# Fitting an antibody to a fimbrial protein

A surface that mixes charge, exposed backbone and small hydrophobic patches poses a chemical problem. Covering nonpolar groups is favorable, but any polar group buried alongside them loses its water and needs a new partner. An antibody Fv faces this problem on our target, a fimbrial protein from Enterobacteriaceae.

Target sequence: MAREKSFIINLQDCGTDVSTVDVTFSGTPDGVQSEMLSIESGMDAASGLAIAILDDAKILIPLNQASKDYSLHSGKVPLTFYAQLRPVNSDVQSGKVNASATFVLHYD

Starting design: VH: QVQLVQSGAEVKKPGASVKVSCKASGYNFLSYITQWVRQAPGQGLEWMGEIYPVIDETEYTENFKDRVTMTRDTSTSTVYMELSSLRSEDTAVYYCARTDIYRPPTYGYDVWGQGTLVTVSS VL: DIQMTQSPSSLSASVGDRVTITCGASENIGNYLNWYQQKPGKAPKLLIYGASYLKDGVPSRFSGSGSGTDFTLTISSLQPEDFATYYCQNTHGNHDTFGQGTKVEIK

Every structure and binding outcome here is predicted by computation, not measured. Numbering runs sequentially along each chain. Each candidate is made from, and compared with, the reference, meaning the best design so far.

## 1. Heavy-chain V54M+Y107L

Heavy-chain V54 rests against target L49 and S94, while heavy-chain Y107 contacts target R3 and hydrogen-bonds to target Q84. If you make V54M+Y107L, predicted binding goes down sharply, and the starting design remains the reference.

No reliable pose emerges. Methionine may crowd its site, and leucine cannot supply tyrosine's hydrogen bond, but their effects cannot be separated.

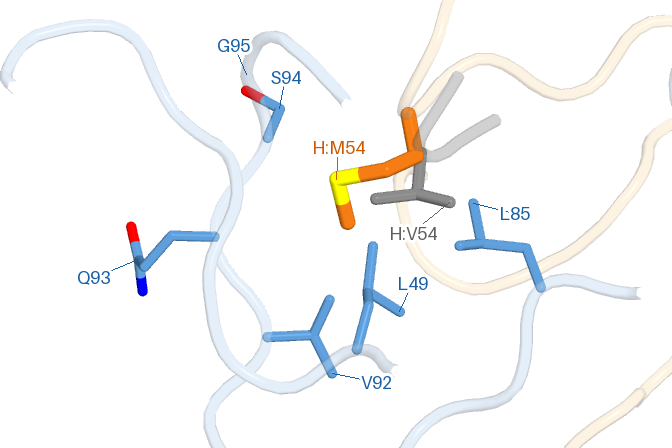
Heavy-chain V54M near target L49 and S94, with the old side chain gray, the new one orange and target residues blue. In every panel, a dashed line is a polar contact in that particular model; a bond that most other predictions lack is treated as absent in the text.

## 2. Heavy-chain L30K+I51V

Heavy-chain L30 touches target V92; heavy-chain I51 has no consistent target contact. Where L30K+I51V is made, predicted affinity falls steeply, and the pair is discarded.

The model cannot place the antibody with confidence. A charge beside a nonpolar valine could be costly, or shortening residue 51 could disturb the support for its loop.

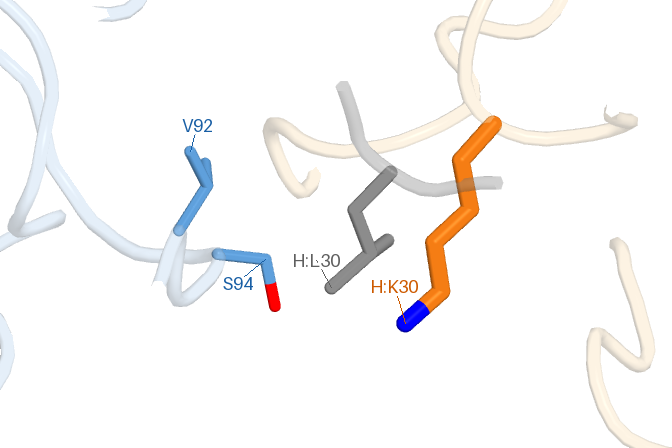
Heavy-chain L30K beside target V92 and S94.

## 3. Heavy-chain S31F + light-chain D96A

Heavy-chain S31 lies against target P87, and light-chain D96 forms a salt bridge with target R3. Modelled binding with S31F+D96A worsens greatly, so the reference stands.

There is no trustworthy complex to inspect. The bulky ring and the removal of an ion pair are both plausible causes.

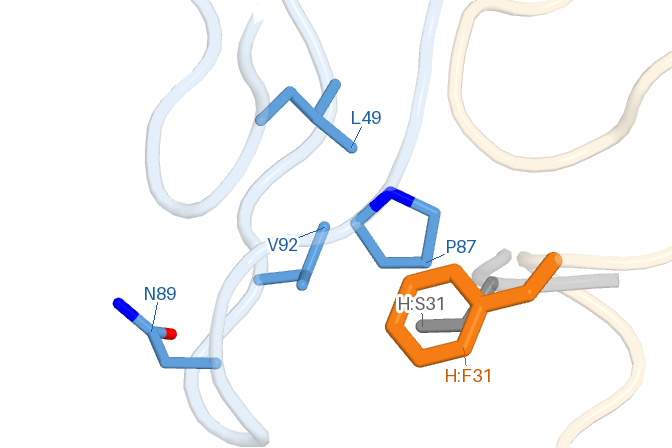
Heavy-chain S31F with target P87, N89 and V92.

## 4. Heavy-chain Y52W + light-chain D96Q

Heavy-chain Y52 contacts target A2 and L85 and hydrogen-bonds to the latter's backbone; light-chain D96 pairs with target R3. When Y52W+D96Q is modelled, the complex is strongly destabilized, and neither mutation is kept.

The pose is again uncertain. Both candidates that neutralize light-chain D96 fare badly, suggesting that its charge matters in the starting design, although each also enlarges a heavy-chain side chain.

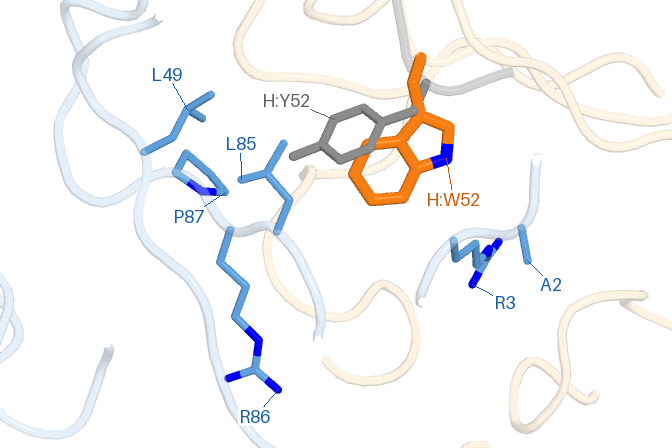
Heavy-chain Y52W with target A2, R3 and L85.

## 5. Heavy-chain E50R+I101P

Heavy-chain E50 forms a salt bridge with target R3 and hydrogen-bonds to the backbone of target A2 and R3. Heavy-chain I101 touches target Q84 and P87. E50R+I101P is predicted to make a far looser binder, and the reference is unchanged.

No dependable binding geometry appears. The new arginine may repel target R3, while proline may distort CDR-H3, the third heavy-chain binding loop.

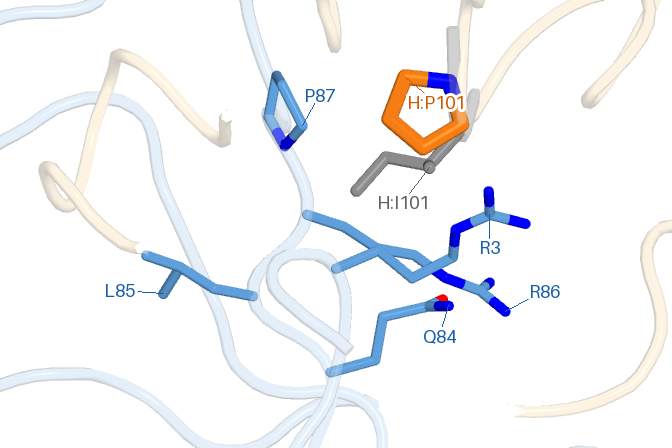
Heavy-chain I101P, laid onto the reference pose, near target R3, Q84 and P87.

## 6. Heavy-chain S31L + light-chain H92F+N94Q

Heavy-chain S31 contacts target P87. Light-chain H92 hydrogen-bonds through its backbone to target K58, and light-chain N94 only grazes target M1. If you make S31L+H92F+N94Q, predicted binding goes up, and this candidate becomes the reference.

Heavy-chain L31 now spans target P87 and V92. Light-chain F92 keeps the backbone bond and lies against target A57 and K58, while light-chain Q94 reaches target M1. Broader nonpolar contact probably helps, though no single mutation can take the credit. Remember that lysine offers a hydrocarbon stem as well as a charged tip.

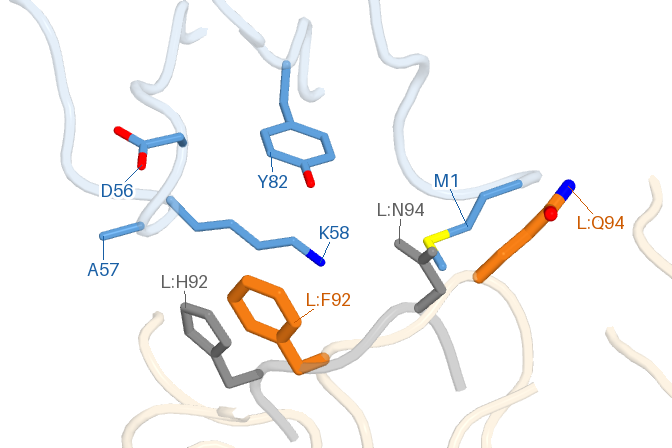
Light-chain H92F+N94Q with target M1, A57 and K58.

## 7. Heavy-chain Y52V

In CDR-H2, heavy-chain Y52 now touches target A2, R3 and L85 and still bonds to the L85 backbone. Where Y52V is made, computed affinity climbs, and the mutation is carried forward.

Valine keeps only the contacts with target A2 and R3. Elsewhere, heavy-chain Y102 gains packing and a hydrogen bond with target R86, while heavy-chain Y107 releases target R3 and Q84. The smaller side chain seems to let the interface resettle, so giving up a hydrogen bond can be worthwhile.

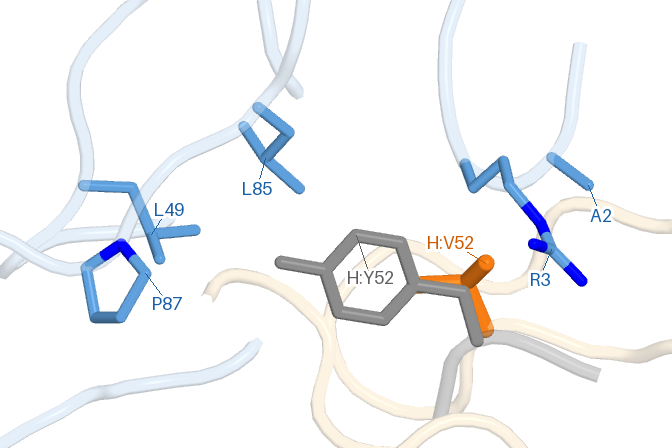
Heavy-chain Y52V near target A2, R3 and L85.

## 8. Heavy-chain D100K+I101L

Heavy-chain D100 makes no lasting target contact, and its neighbor I101 now sits against target L85 and P87. Predicted binding with D100K+I101L improves, and both mutations join the reference.

Both new residues hydrogen-bond through their backbones to target R3. The leucine also packs against that arginine while retaining target L85 and P87. Because the new bonds use main-chain atoms, the gain may reflect a better-seated loop more than the change in charge.

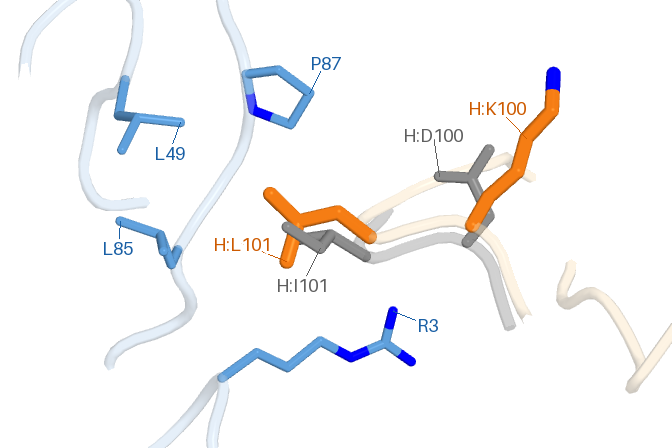
Heavy-chain D100K+I101L with target R3, L85 and P87.

## 9. Heavy-chain E59R+Y102P

Heavy-chain E59 lies against target M1 and A2, and heavy-chain Y102 both touches and hydrogen-bonds to target R86. When E59R+Y102P is modelled, the complex is severely destabilized, and the candidate is dropped.

The prediction yields no convincing pose. Arginine brings positive charge toward the target's basic N-terminal segment, and proline removes the aromatic ring while constraining the loop. Either could be responsible.

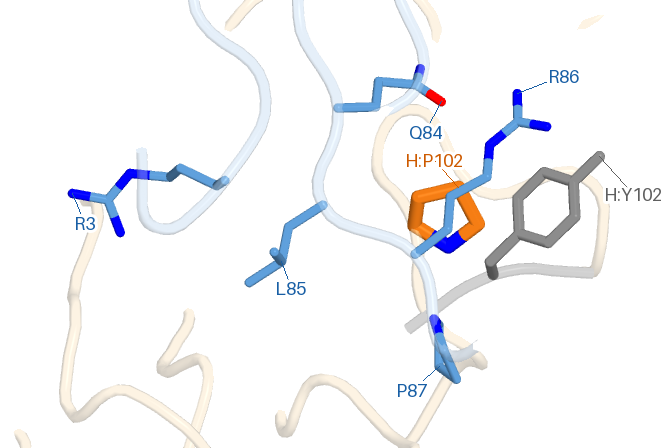
Heavy-chain Y102P near target Q84, R86 and P87.

## 10. Heavy-chain E59M + light-chain T91L+F92V

Heavy-chain E59 contacts target M1 and A2. Light-chain T91 brushes target M1 and K58, while light-chain F92 holds target K58 by packing and a backbone bond. E59M+T91L+F92V is expected to make a looser binder, so the reference stays.

Heavy-chain M59 touches only target A2, light-chain L91 remains marginal, and light-chain V92 has no persistent contact. Losing the grip on target K58 is a reasonable explanation, but it is not isolated here.

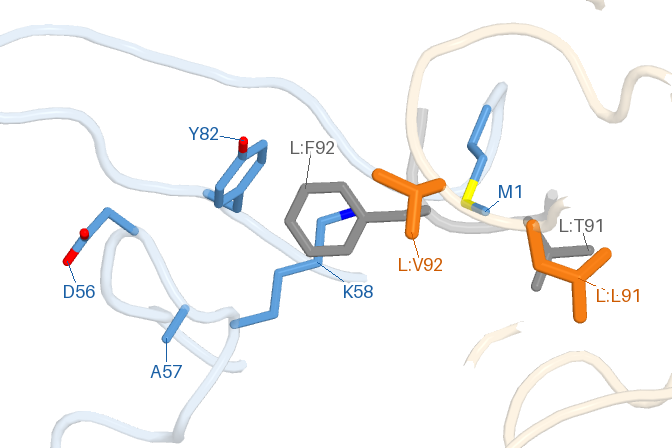
Light-chain T91L+F92V with target M1, A57 and K58.

## 11. Heavy-chain I55L

Heavy-chain I55 leans on target L85. If you make I55L, predicted binding goes down, and isoleucine is retained.

Leucine keeps that contact and adds target V97, but heavy-chain L101 loses its own contact with target L85. Moving a methyl branch may disturb packing shared between loops, so a new local contact need not benefit the whole interface.

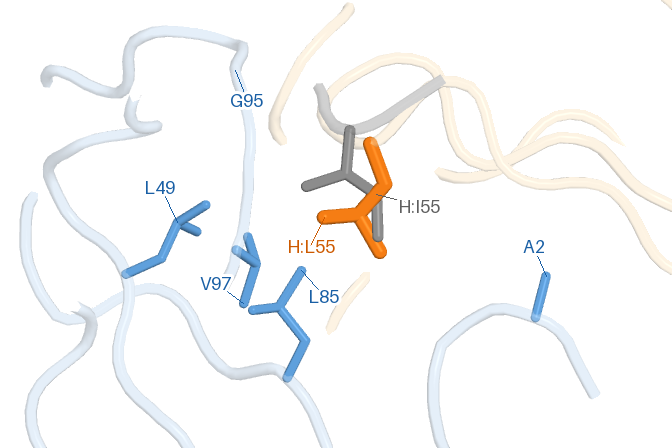
Heavy-chain I55L beside target L85 and V97.

## 12. Light-chain F92W

Light-chain F92 rests on target K58 and bonds to it through the main chain. Where F92W is made, predicted affinity is roughly preserved, and the reference keeps phenylalanine.

Tryptophan maintains both interactions and also touches target A57. The site appears to have room for a larger ring without rewarding it.

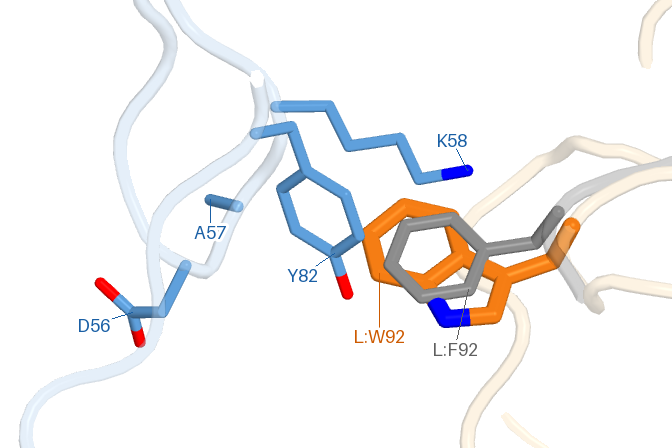
Light-chain F92W near target A57, K58 and Y82.

## 13. Heavy-chain V52T

Heavy-chain V52 fits against target A2 and R3. Computed binding with V52T worsens, so valine stays.

Threonine only skims target A2. Heavy-chain E50 gains a salt bridge with target R3 but loses its packing and hydrogen bond with target A2. Since threonine and valine are similar in size, the likely fault is a hydroxyl where a methyl group fits better.

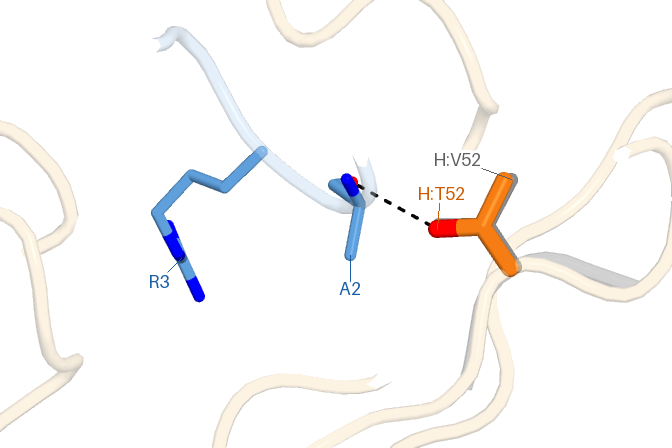
Heavy-chain V52T with target A2 and R3.

## 14. Heavy-chain K100A + light-chain Y32F+T91V

Heavy-chain K100 bonds through its backbone to target R3. Light-chain Y32 contacts target K58, and light-chain T91 grazes target M1 and K58. When K100A+Y32F+T91V is modelled, the complex is essentially unaffected, and the mutations are not adopted.

Alanine keeps the backbone bond, phenylalanine still meets target K58, and valine stays peripheral. Unless opposing effects cancel, neither the heavy-chain lysine's charge nor the light-chain tyrosine's hydroxyl contributes much.

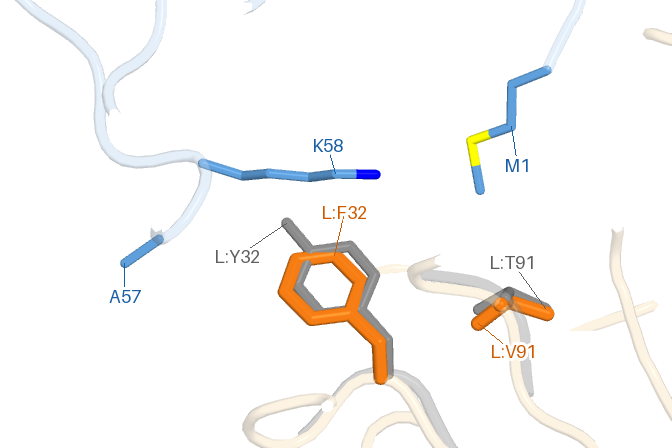
Light-chain Y32F+T91V with target M1, A57 and K58.

## 15. Heavy-chain I55Q + light-chain F92E+Q94E

Heavy-chain I55 touches target L85, light-chain F92 holds target K58, and light-chain Q94 shares a backbone-to-backbone hydrogen bond with target M1. I55Q+F92E+Q94E is predicted to make a much looser binder and is set aside.

Light-chain E92 trades packing and a backbone bond for a salt bridge with target K58, while light-chain E94 keeps its bond. Heavy-chain Q55 puts a polar side chain against target L85 and V97. The cost of removing water from these groups may outweigh the new ion pair.

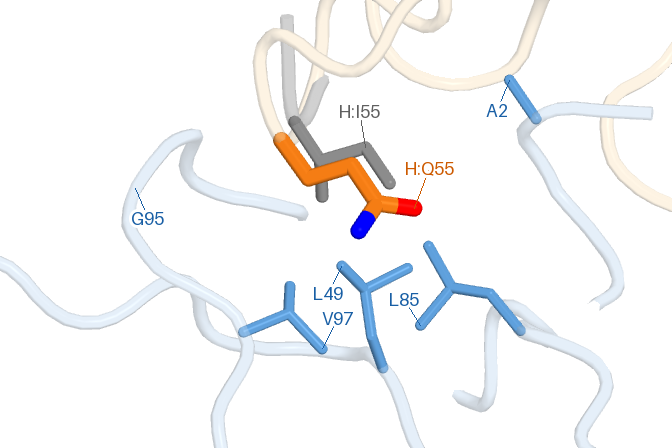
Heavy-chain I55Q near target L49, L85 and V97.

## 16. Heavy-chain V54F+Y102F

Heavy-chain V54 contacts target L49 and S94, and its backbone bonds to that of target G95. Heavy-chain Y102 touches and hydrogen-bonds to target R86. Predicted binding with V54F+Y102F worsens greatly, and the reference stands.

Heavy-chain F54 spreads onto target A46, V92 and Q93, but its backbone bond disappears, and heavy-chain N28 and L30 lose their hold on the same target loop. Heavy-chain F102 meets target R86 and P87 without the hydrogen bond. Crowding and the missing hydroxyl may both contribute.

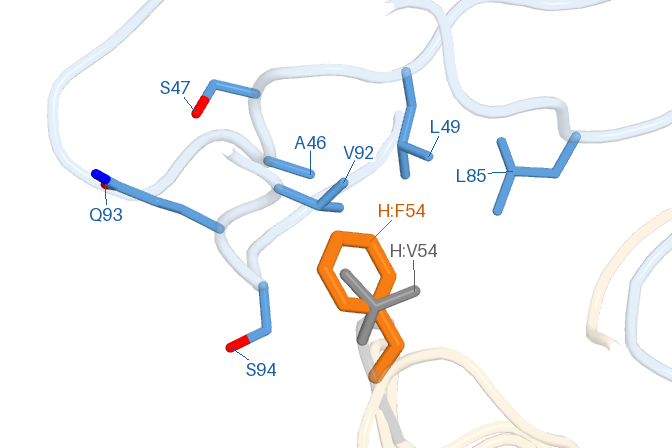
Heavy-chain V54F with target A46, L49, V92, Q93 and S94.

## What this target wants

The best design is candidate 8, carrying heavy-chain S31L+Y52V+D100K+I101L and light-chain H92F+N94Q. It is predicted to bind far better than the starting design.

Final design: VH: QVQLVQSGAEVKKPGASVKVSCKASGYNFLLYITQWVRQAPGQGLEWMGEIVPVIDETEYTENFKDRVTMTRDTSTSTVYMELSSLRSEDTAVYYCARTKLYRPPTYGYDVWGQGTLVTVSS VL: DIQMTQSPSSLSASVGDRVTITCGASENIGNYLNWYQQKPGKAPKLLIYGASYLKDGVPSRFSGSGSGTDFTLTISSLQPEDFATYYCQNTFGQHDTFGQGTKVEIK

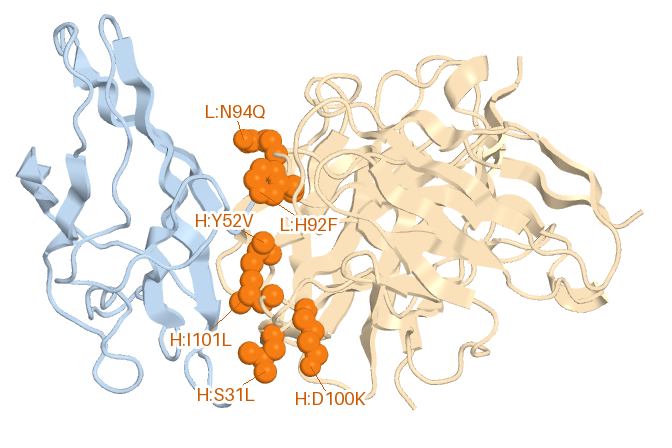
The whole final complex, with the target pale blue, the binder pale orange and side chains that differ from the start as orange spheres.

The predictions favor closely fitted aliphatic side chains on the target's nonpolar patches. Leucines at heavy-chain 30, 31 and 101 together cover target V92, P87 and L85, while heavy-chain V54 and I55 meet target L49 and L85. The clearest preferences, each isolated by single mutations, are compact, nonpolar valine at heavy-chain 52 and isoleucine over leucine at heavy-chain 55.

Around this core, the favored hydrogen bonds mostly involve backbone: heavy-chain N28 to target S90, heavy-chain E50 to target A2, heavy-chain V54 to target G95, heavy-chain 100 and 101 to target R3, and light-chain Q94 to target M1. Aromatic rings suit the flanking basic residues, with heavy-chain Y102 on target R86, and rings at light-chain 32 and 92 on target K58.

The predictions disfavor a polar replacement for heavy-chain V52. With less certainty, because the mutations come in groups, they also argue against extra bulk at heavy-chain 54, polarity at heavy-chain 55, proline at heavy-chain 101 or 102, positive charge at heavy-chain 30, 50 or 59, and removing the light-chain D96 charge from the starting design. On this surface, they favor preserving packing and backbone bonds over trading them for a new salt bridge.